The target was a TfoX-like protein from Solirubrobacter.

Target sequence: MAYDERVAERVRELIAVRPDVVEKRMFGGLGWMLRGNMAVGAMSTGGLLVRVEPEEVEALIREPHVGTFGREGSKPMKGFVVVEPDGLSEAEFADWVDRGCDRALSLPAK

Starting minibinder sequence: LNLTEEETQFYLEAFERFADSGKARFLDDAEKFSLLFLLSAMIDDVDAEFGNKEMTGRYEALYDRLFDYFSRLMNGEEDDDQ

Structure prediction before any mutation:
């Protein structure tokens, strides 16, 4: 129901330099949107939701800290991964946040 | 839940409209994820409390439809918001 406050604070610090970021409470997390497109999210489970190129998902989930978004038994959501932050350096975490933001900015504003 | 009463009613209405029409218009990306999380939590609660396979099956089918629909919308593959 709630989001992980530690993850959310780390995202806020990184994303503060970007103009026009919208932070929005979700059921199950806290999301950050750029130009109306979800970029990253702090999930209640402690995971970092990251928007990526749909074609990248299969390669990215081979990494030990990266998984799919979706219920067990369902197709994974295109264009998103869930990253476990506890295994990341500060630089790696920042890179994931930047990846999500850059992807969201590559999409048409809505 | 940290949702207000007004937010709760919003998601219930969106859920009903999607169940009726197959579309959940006017949801932004965060709202799309919220609805998916809400429905997933409902499936888990029903399964845990009652073990009602028919009821959970209906919610799972709705979840899959909604999930696929939102996945397509967020990746620019489909339909405009009306």
């Amino acid at each position: 129901m709630a989001y992980d406050e530690r993850v959310a604070e780390r995202v806020r610090e990184l994303i503060a330099v970007r103009p026009d970021v919208v932070e929005k409470r979700m059921f199950g997390g806290l999301g950050w949107m750029l130009r109306g497109n979800m970029a990253v999210g702090a999930m209640s489970t402690g995971g970092l939701l990251v928007r990526v190129e749909p074609e990248e998902v299969e390669a990215l989930i081979r990494e030990p800290h990266v998984g799919t978004f979706g219920r067990e038994g369902s197709k994974p959501m295109k264009g998103f991964v869930v990253v476990e932050p506890d295994g990341l350096s500060e630089a790696e975490f920042a890179d994931w946040v930047d990846r999500g933001c850059d992807r969201a900015l590559s999409l048409p504003a809505k | 839940l940290n949702l207000t009463e007004e937010e709760t009613q919003f998601y219930l209405e969106a859920f009903e409209r999607f169940a009726d029409s197959g579309k959940a218009r006017f949801l932004d990306d965060a709202e799309k994820f919220s609805l998916l999380f809400l429905l997933s939590a409902m499936i888990d609660d029903v399964d845990a409390e009652f073990g009602n396979k028919e009821m959970t099956g209906r919610y799972e089918a709705l979840y899959d439809r909604l999930f696929d629909y939102f996945s397509r919308l967020m990746n620019g593959e489909e339909d405009d918001d009306q």

All structures and changes in binding were predicted by a computational model, and none was measured.

The first mutant, p.Phe33Lys with p.Ile43Val, was predicted to bind far worse than the starting design. In that parent, binder Phe33 on helix 2 lay against target Met38, Leu49, Phe69, Met77 and Phe80, while Ile43 touched target Arg71. The mutant could not be placed reliably on the target. Burying a charge in this hydrophobic patch was the likelier cause, although the mutations were not separated.

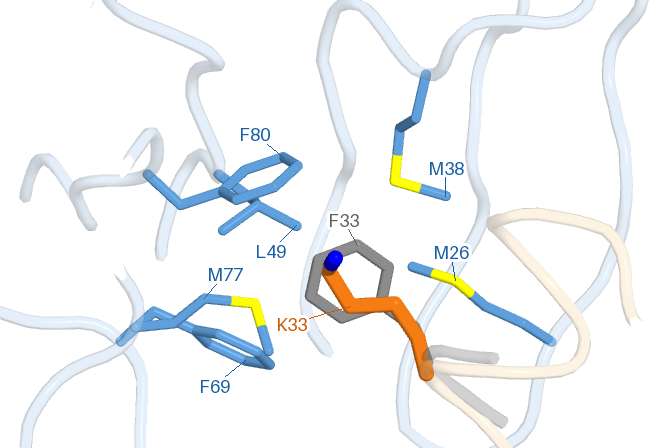
The p.Phe33Lys site with target Met38, Leu49, Phe69, Met77 and Phe80 (old side chain gray, new one orange, target residues blue). In every panel, a dashed line is a polar contact in that particular model; the text follows the consensus of the predictions, so the two can differ.

Computed binding went down with p.Ala30Gln and p.Glu77Pro. Binder Gln30 kept alanine's contacts with target Lys24, Met26 and Met33 and added a hydrogen bond to the Arg25 backbone. However, binder Glu31 lost its salt bridge to target Lys24, and proline in the C-terminal loop removed the one to target Lys78. These losses may have outweighed the new bond.

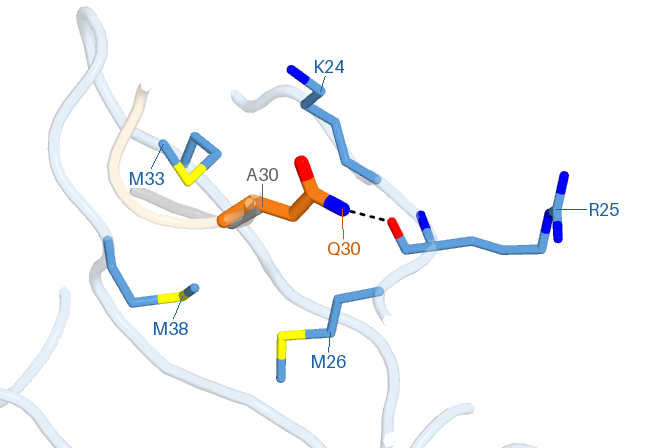
The p.Ala30Gln mutation beside target Lys24, Arg25, Met26 and Met33.

On helix 3, p.Asp64Asn left predicted binding essentially unchanged, and the parent was kept. The amide hydrogen-bonded to target Ser74 as the carboxylate had, suggesting that this contact did not need a charge.

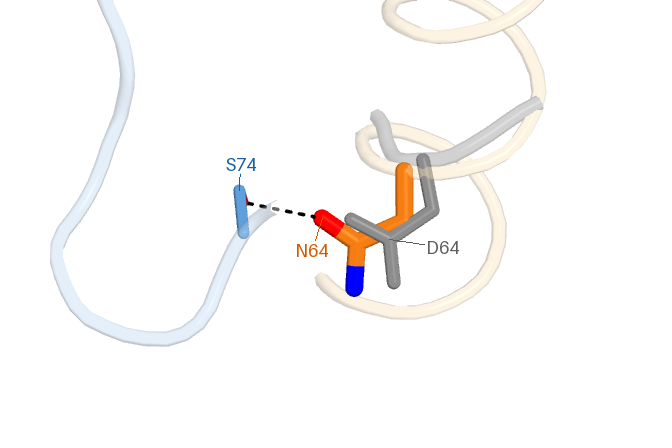
The p.Asp64Asn mutation with target Ser74.

The combination of p.Asn2Met and p.Asp29Lys scored below the parent. Binder Asp29 on helix 2 had formed salt bridges with target Arg51 and Lys110 and a hydrogen bond to the Met38 backbone. Lysine bonded to target Gly36 and Asn37 instead and brought a positive charge near Lys110. The charge reversal was probably unfavorable, though binder position 2 also lost its backbone hydrogen bond to target Arg25.

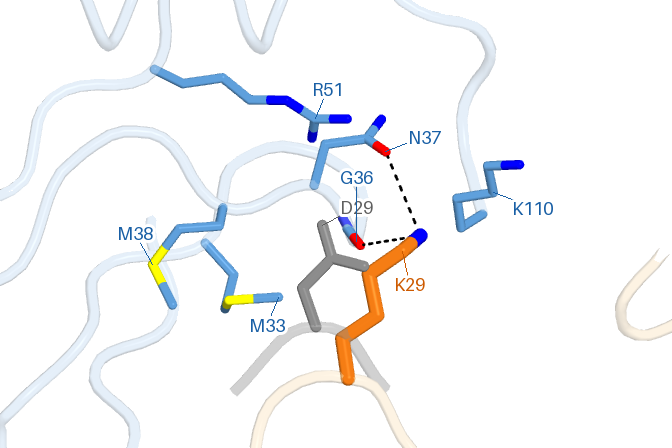
The p.Asp29Lys mutation among target Gly36, Asn37, Met38, Arg51 and Lys110.

A mutant carrying p.Ile43Glu and p.Glu77Pro scored level with the parent and was not kept. Binder Glu43 made only marginal contact with target Arg71, despite their opposite charges. At binder position 77, a backbone hydrogen bond replaced the salt bridge to target Lys78. That bridge thus appeared dispensable, casting some suspicion on Gln30 in the earlier proline mutant.

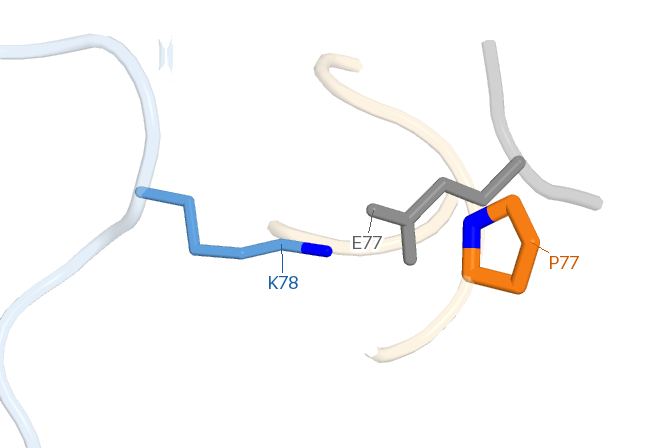
The p.Glu77Pro mutation next to target Lys78.

Together, p.Phe33Tyr and p.Leu38Phe were predicted to impair binding. Binder Tyr33 hydrogen-bonded to the backbone of target Gly28 and touched Met26, Leu49 and Phe69, but no longer reached Met38, Met77 or Phe80. Binder Phe38 rested on target Phe27, as leucine had. The hydroxyl may have drawn the ring away from part of its hydrophobic patch, although Phe38 could have contributed.

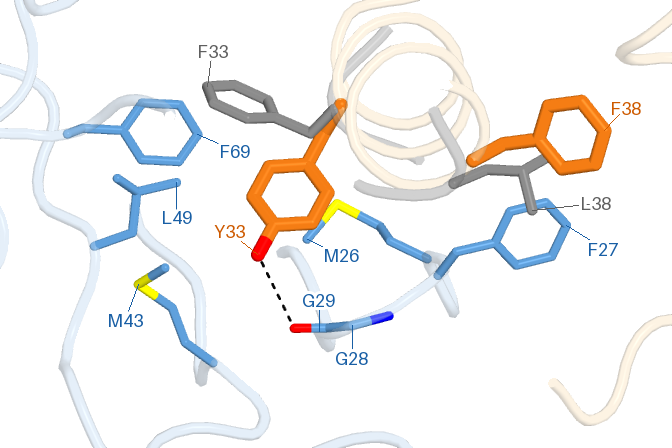
The p.Phe33Tyr and p.Leu38Phe mutations with target Met26, Phe27, Gly28, Leu49 and Phe69.

Computed binding held steady with p.Thr4Gln and p.Met74Tyr, so the parent remained. Binder position 4, which had only grazed target Arg25, made no lasting contact. Tyr74 on helix 3 preserved both the packing against target Met77 and Phe80 and the backbone hydrogen bond to Arg51, suggesting room for a ring there.

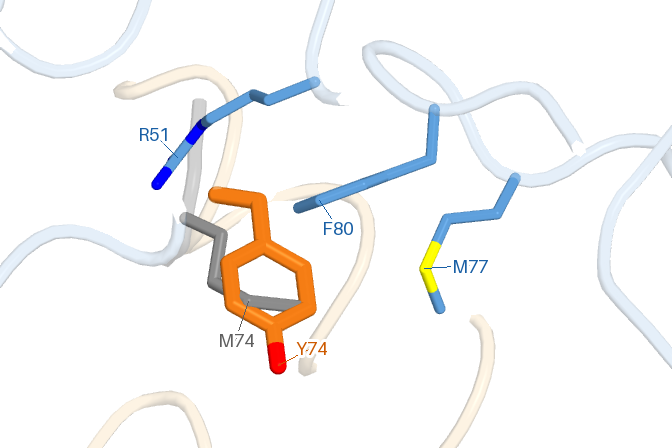
The p.Met74Tyr mutation with target Arg51, Met77 and Phe80.

The single mutation p.Phe37Met was predicted to improve binding, and this mutant became the parent. On binder helix 2, methionine retained the contacts with target Phe27, Gly28 and Phe69 and exchanged Met43 for Met26. A flexible hydrophobic chain may have followed this loop surface better than a rigid ring. Elsewhere, binder Glu60 gained a salt bridge to target Arg71, while binder Asp64 lost its bond to target Ser74.

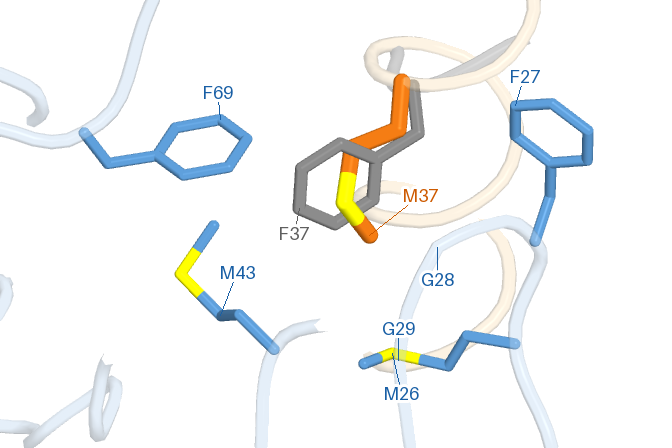
The p.Phe37Met mutation among target Met26, Phe27, Gly28, Met43 and Phe69.

With p.Ala30Glu and p.Leu38Tyr added, the design was predicted to bind about as well as the new parent, and neither mutation was retained. Binder Glu30 formed a salt bridge with target Lys24 but lost touch with Met33, while Tyr38 stayed against target Phe27. Lost packing by binder Leu3 and Asp28 may have offset the added charge pair.

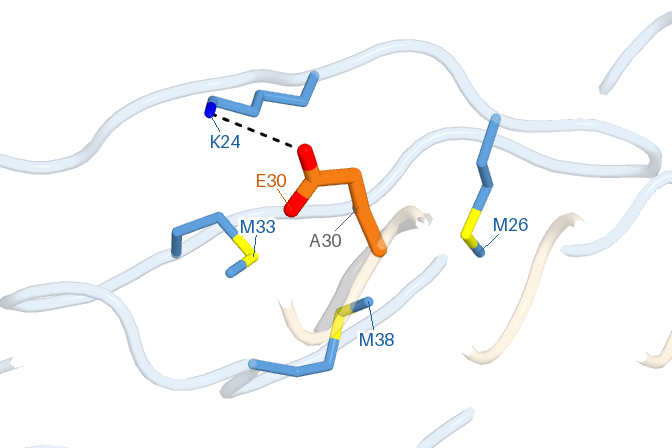
The p.Ala30Glu mutation near target Lys24, Met26 and Met33.

The helix 3 mutant p.Thr56Val with p.Tyr63Arg scored above the parent and replaced it. Binder position 56 had no stable target contact before or after. Arg63 lay against target Arg71, as tyrosine had, but gave up a hydrogen bond to its backbone and brought like charges together. Arginines can stack despite their charge, and valine might have acted within the binder, but the contacts did not explain the gain.

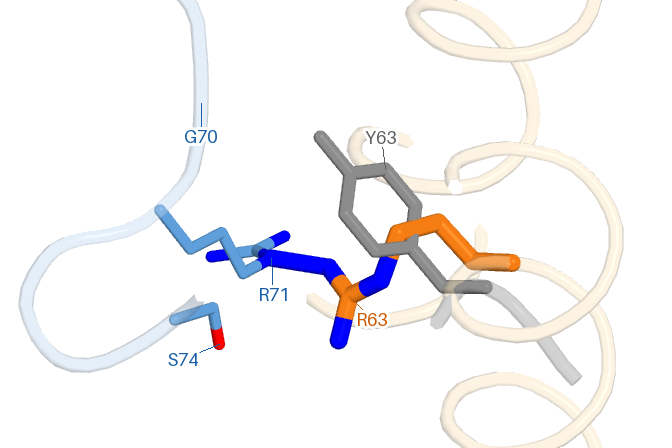
The p.Tyr63Arg mutation with target Gly70, Arg71 and Ser74.

Computed binding fell sharply with p.Asp29Glu. Binder Glu29 kept the salt bridges to target Arg51 and Lys110 and the hydrogen bond to the Met38 backbone, but packed against Asn37 instead of Met33 and Met38. Binder Met37 also lost contact with target Met26. Charge alone therefore seemed insufficient, and the extra methylene may have disturbed a close fit.

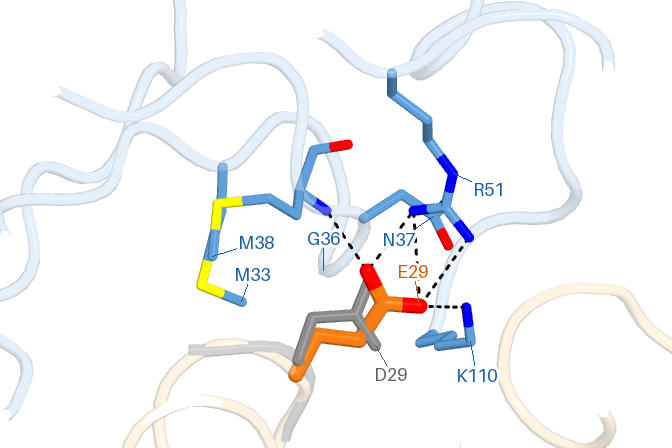
The p.Asp29Glu mutation among target Met33, Asn37, Met38, Arg51 and Lys110.

The p.Phe67Tyr mutant was predicted to bind worse. Binder Phe67 on helix 3 had nestled against the target loop at Phe69, Gly70, Pro76 and Met77. Tyrosine kept these contacts and added hydrogen bonds to the backbone of Phe69, Lys75 and Met77. The new bonds may not have repaid the cost of removing water from the hydroxyl.

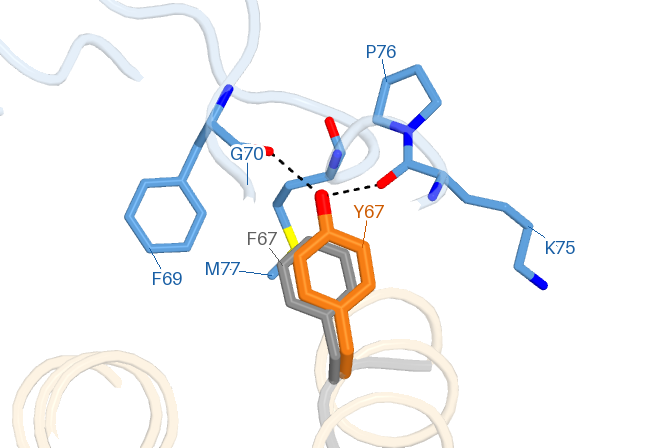
The p.Phe67Tyr mutation against target Phe69, Gly70, Lys75, Pro76 and Met77.

Introducing p.Ala30Val made no appreciable difference to computed binding, and alanine was kept. Valine extended this binder position's contacts from target Lys24 and Met26 to Gly31, Met33 and Met38. Neighboring binder residues Asp28 and Asp29 lost packing against target Lys24 and Met33, respectively, perhaps canceling any benefit.

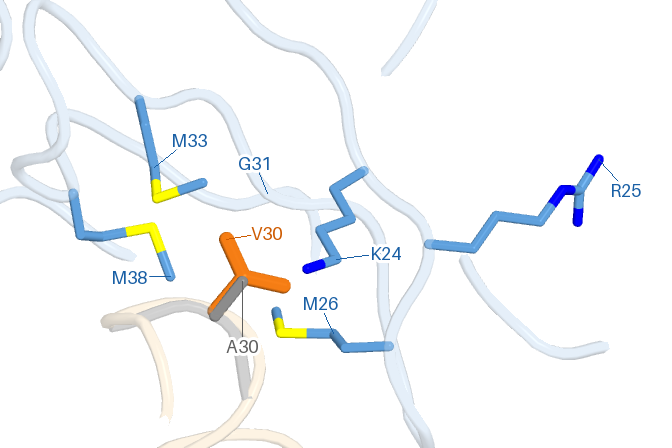
The p.Ala30Val mutation with target Lys24, Met26, Gly31, Met33 and Met38.

Combining p.Ala30Val with p.Phe67Tyr lowered computed binding. Both binder residues repeated the contacts seen in their single mutants, including the tyrosine's hydrogen bonds to the target backbone. Since valine alone had been neutral, the decline most likely came from Tyr67.

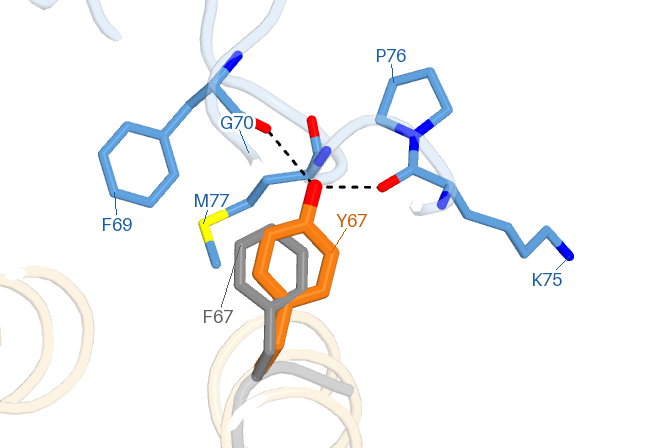
The p.Phe67Tyr site in the double mutant, with target Phe69, Gly70, Lys75, Pro76 and Met77.

The reversion p.Arg63Tyr, paired with p.Asp81Met, scored below the parent. Binder Tyr63 regained its hydrogen bond to the backbone of target Arg71, and the binder's N-terminal region recovered contacts with target Arg25 and Phe27. Binder position 81 stayed clear of the target. Because Val56 was still present, this pointed to Arg63 as the source of the earlier gain, although an effect of Met81 could not be excluded.

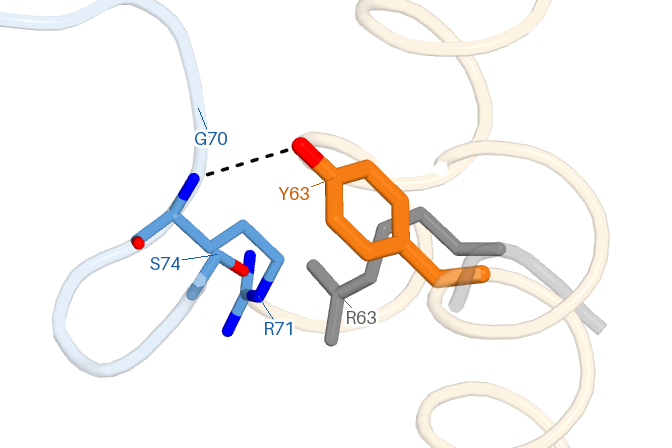
The p.Arg63Tyr mutation with target Gly70, Arg71 and Ser74.

The p.Asp29Asn mutant was predicted to bind far worse, and no dependable binding arrangement emerged. Asparagine is close to aspartate in size but cannot form the salt bridges to target Arg51 and Lys110. Taken with the lysine and glutamate mutants, this suggested that binder position 29 needed both a negative charge and a short side chain.

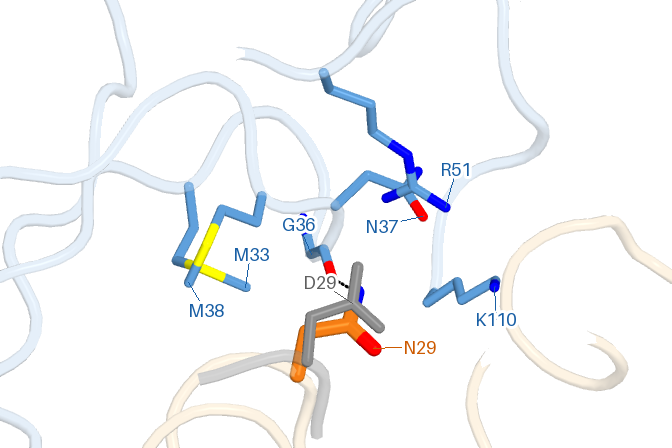
The p.Asp29Asn site with target Met33, Met38, Arg51 and Lys110.

The best design carried p.Phe37Met, p.Thr56Val and p.Tyr63Arg. It was predicted to bind far better than the starting design, with a confidently modelled interface.

Final sequence: LNLTEEETQFYLEAFERFADSGKARFLDDAEKFSLLMLLSAMIDDVDAEFGNKEMVGRYEALRDRLFDYFSRLMNGEEDDDQ

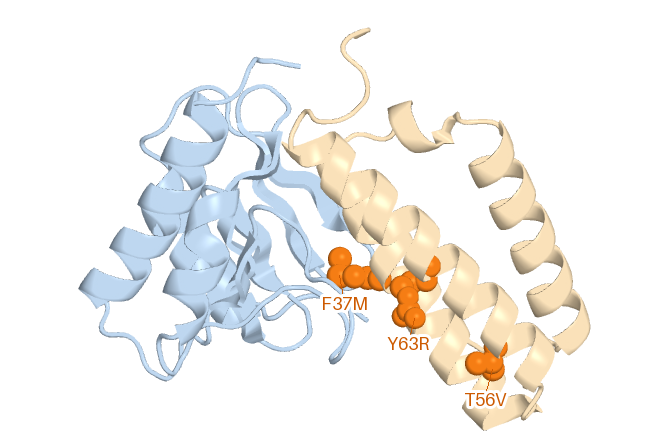
The final complex, with the target pale blue, the binder pale orange and the side chains that differ from the start as orange spheres.

Overall, the predictions favored a hydrophobic interface on binder helices 2 and 3, anchored by a short acidic side chain, Asp29, facing target Arg51 and Lys110. They favored phenylalanine at binder position 33, against target Met38, Leu49, Phe69, Met77 and Phe80, and at position 67, against the target loop from Phe69 to Met77. Flexible methionine was preferred at binder position 37, beside target Met26 and Phe27, and, less certainly, arginine at position 63, beside target Arg71. Binder positions 64 and 74 tolerated the replacements tried, and position 30 accepted valine without benefit.

The predictions argued against lengthening, neutralizing or reversing the charge of binder Asp29, and against adding a hydroxyl to Phe67. Polar or charged replacements for Phe33 also appeared unfavorable, though these were tested only alongside other mutations. Extra hydrogen bonds or salt bridges did not in themselves ensure better predicted binding.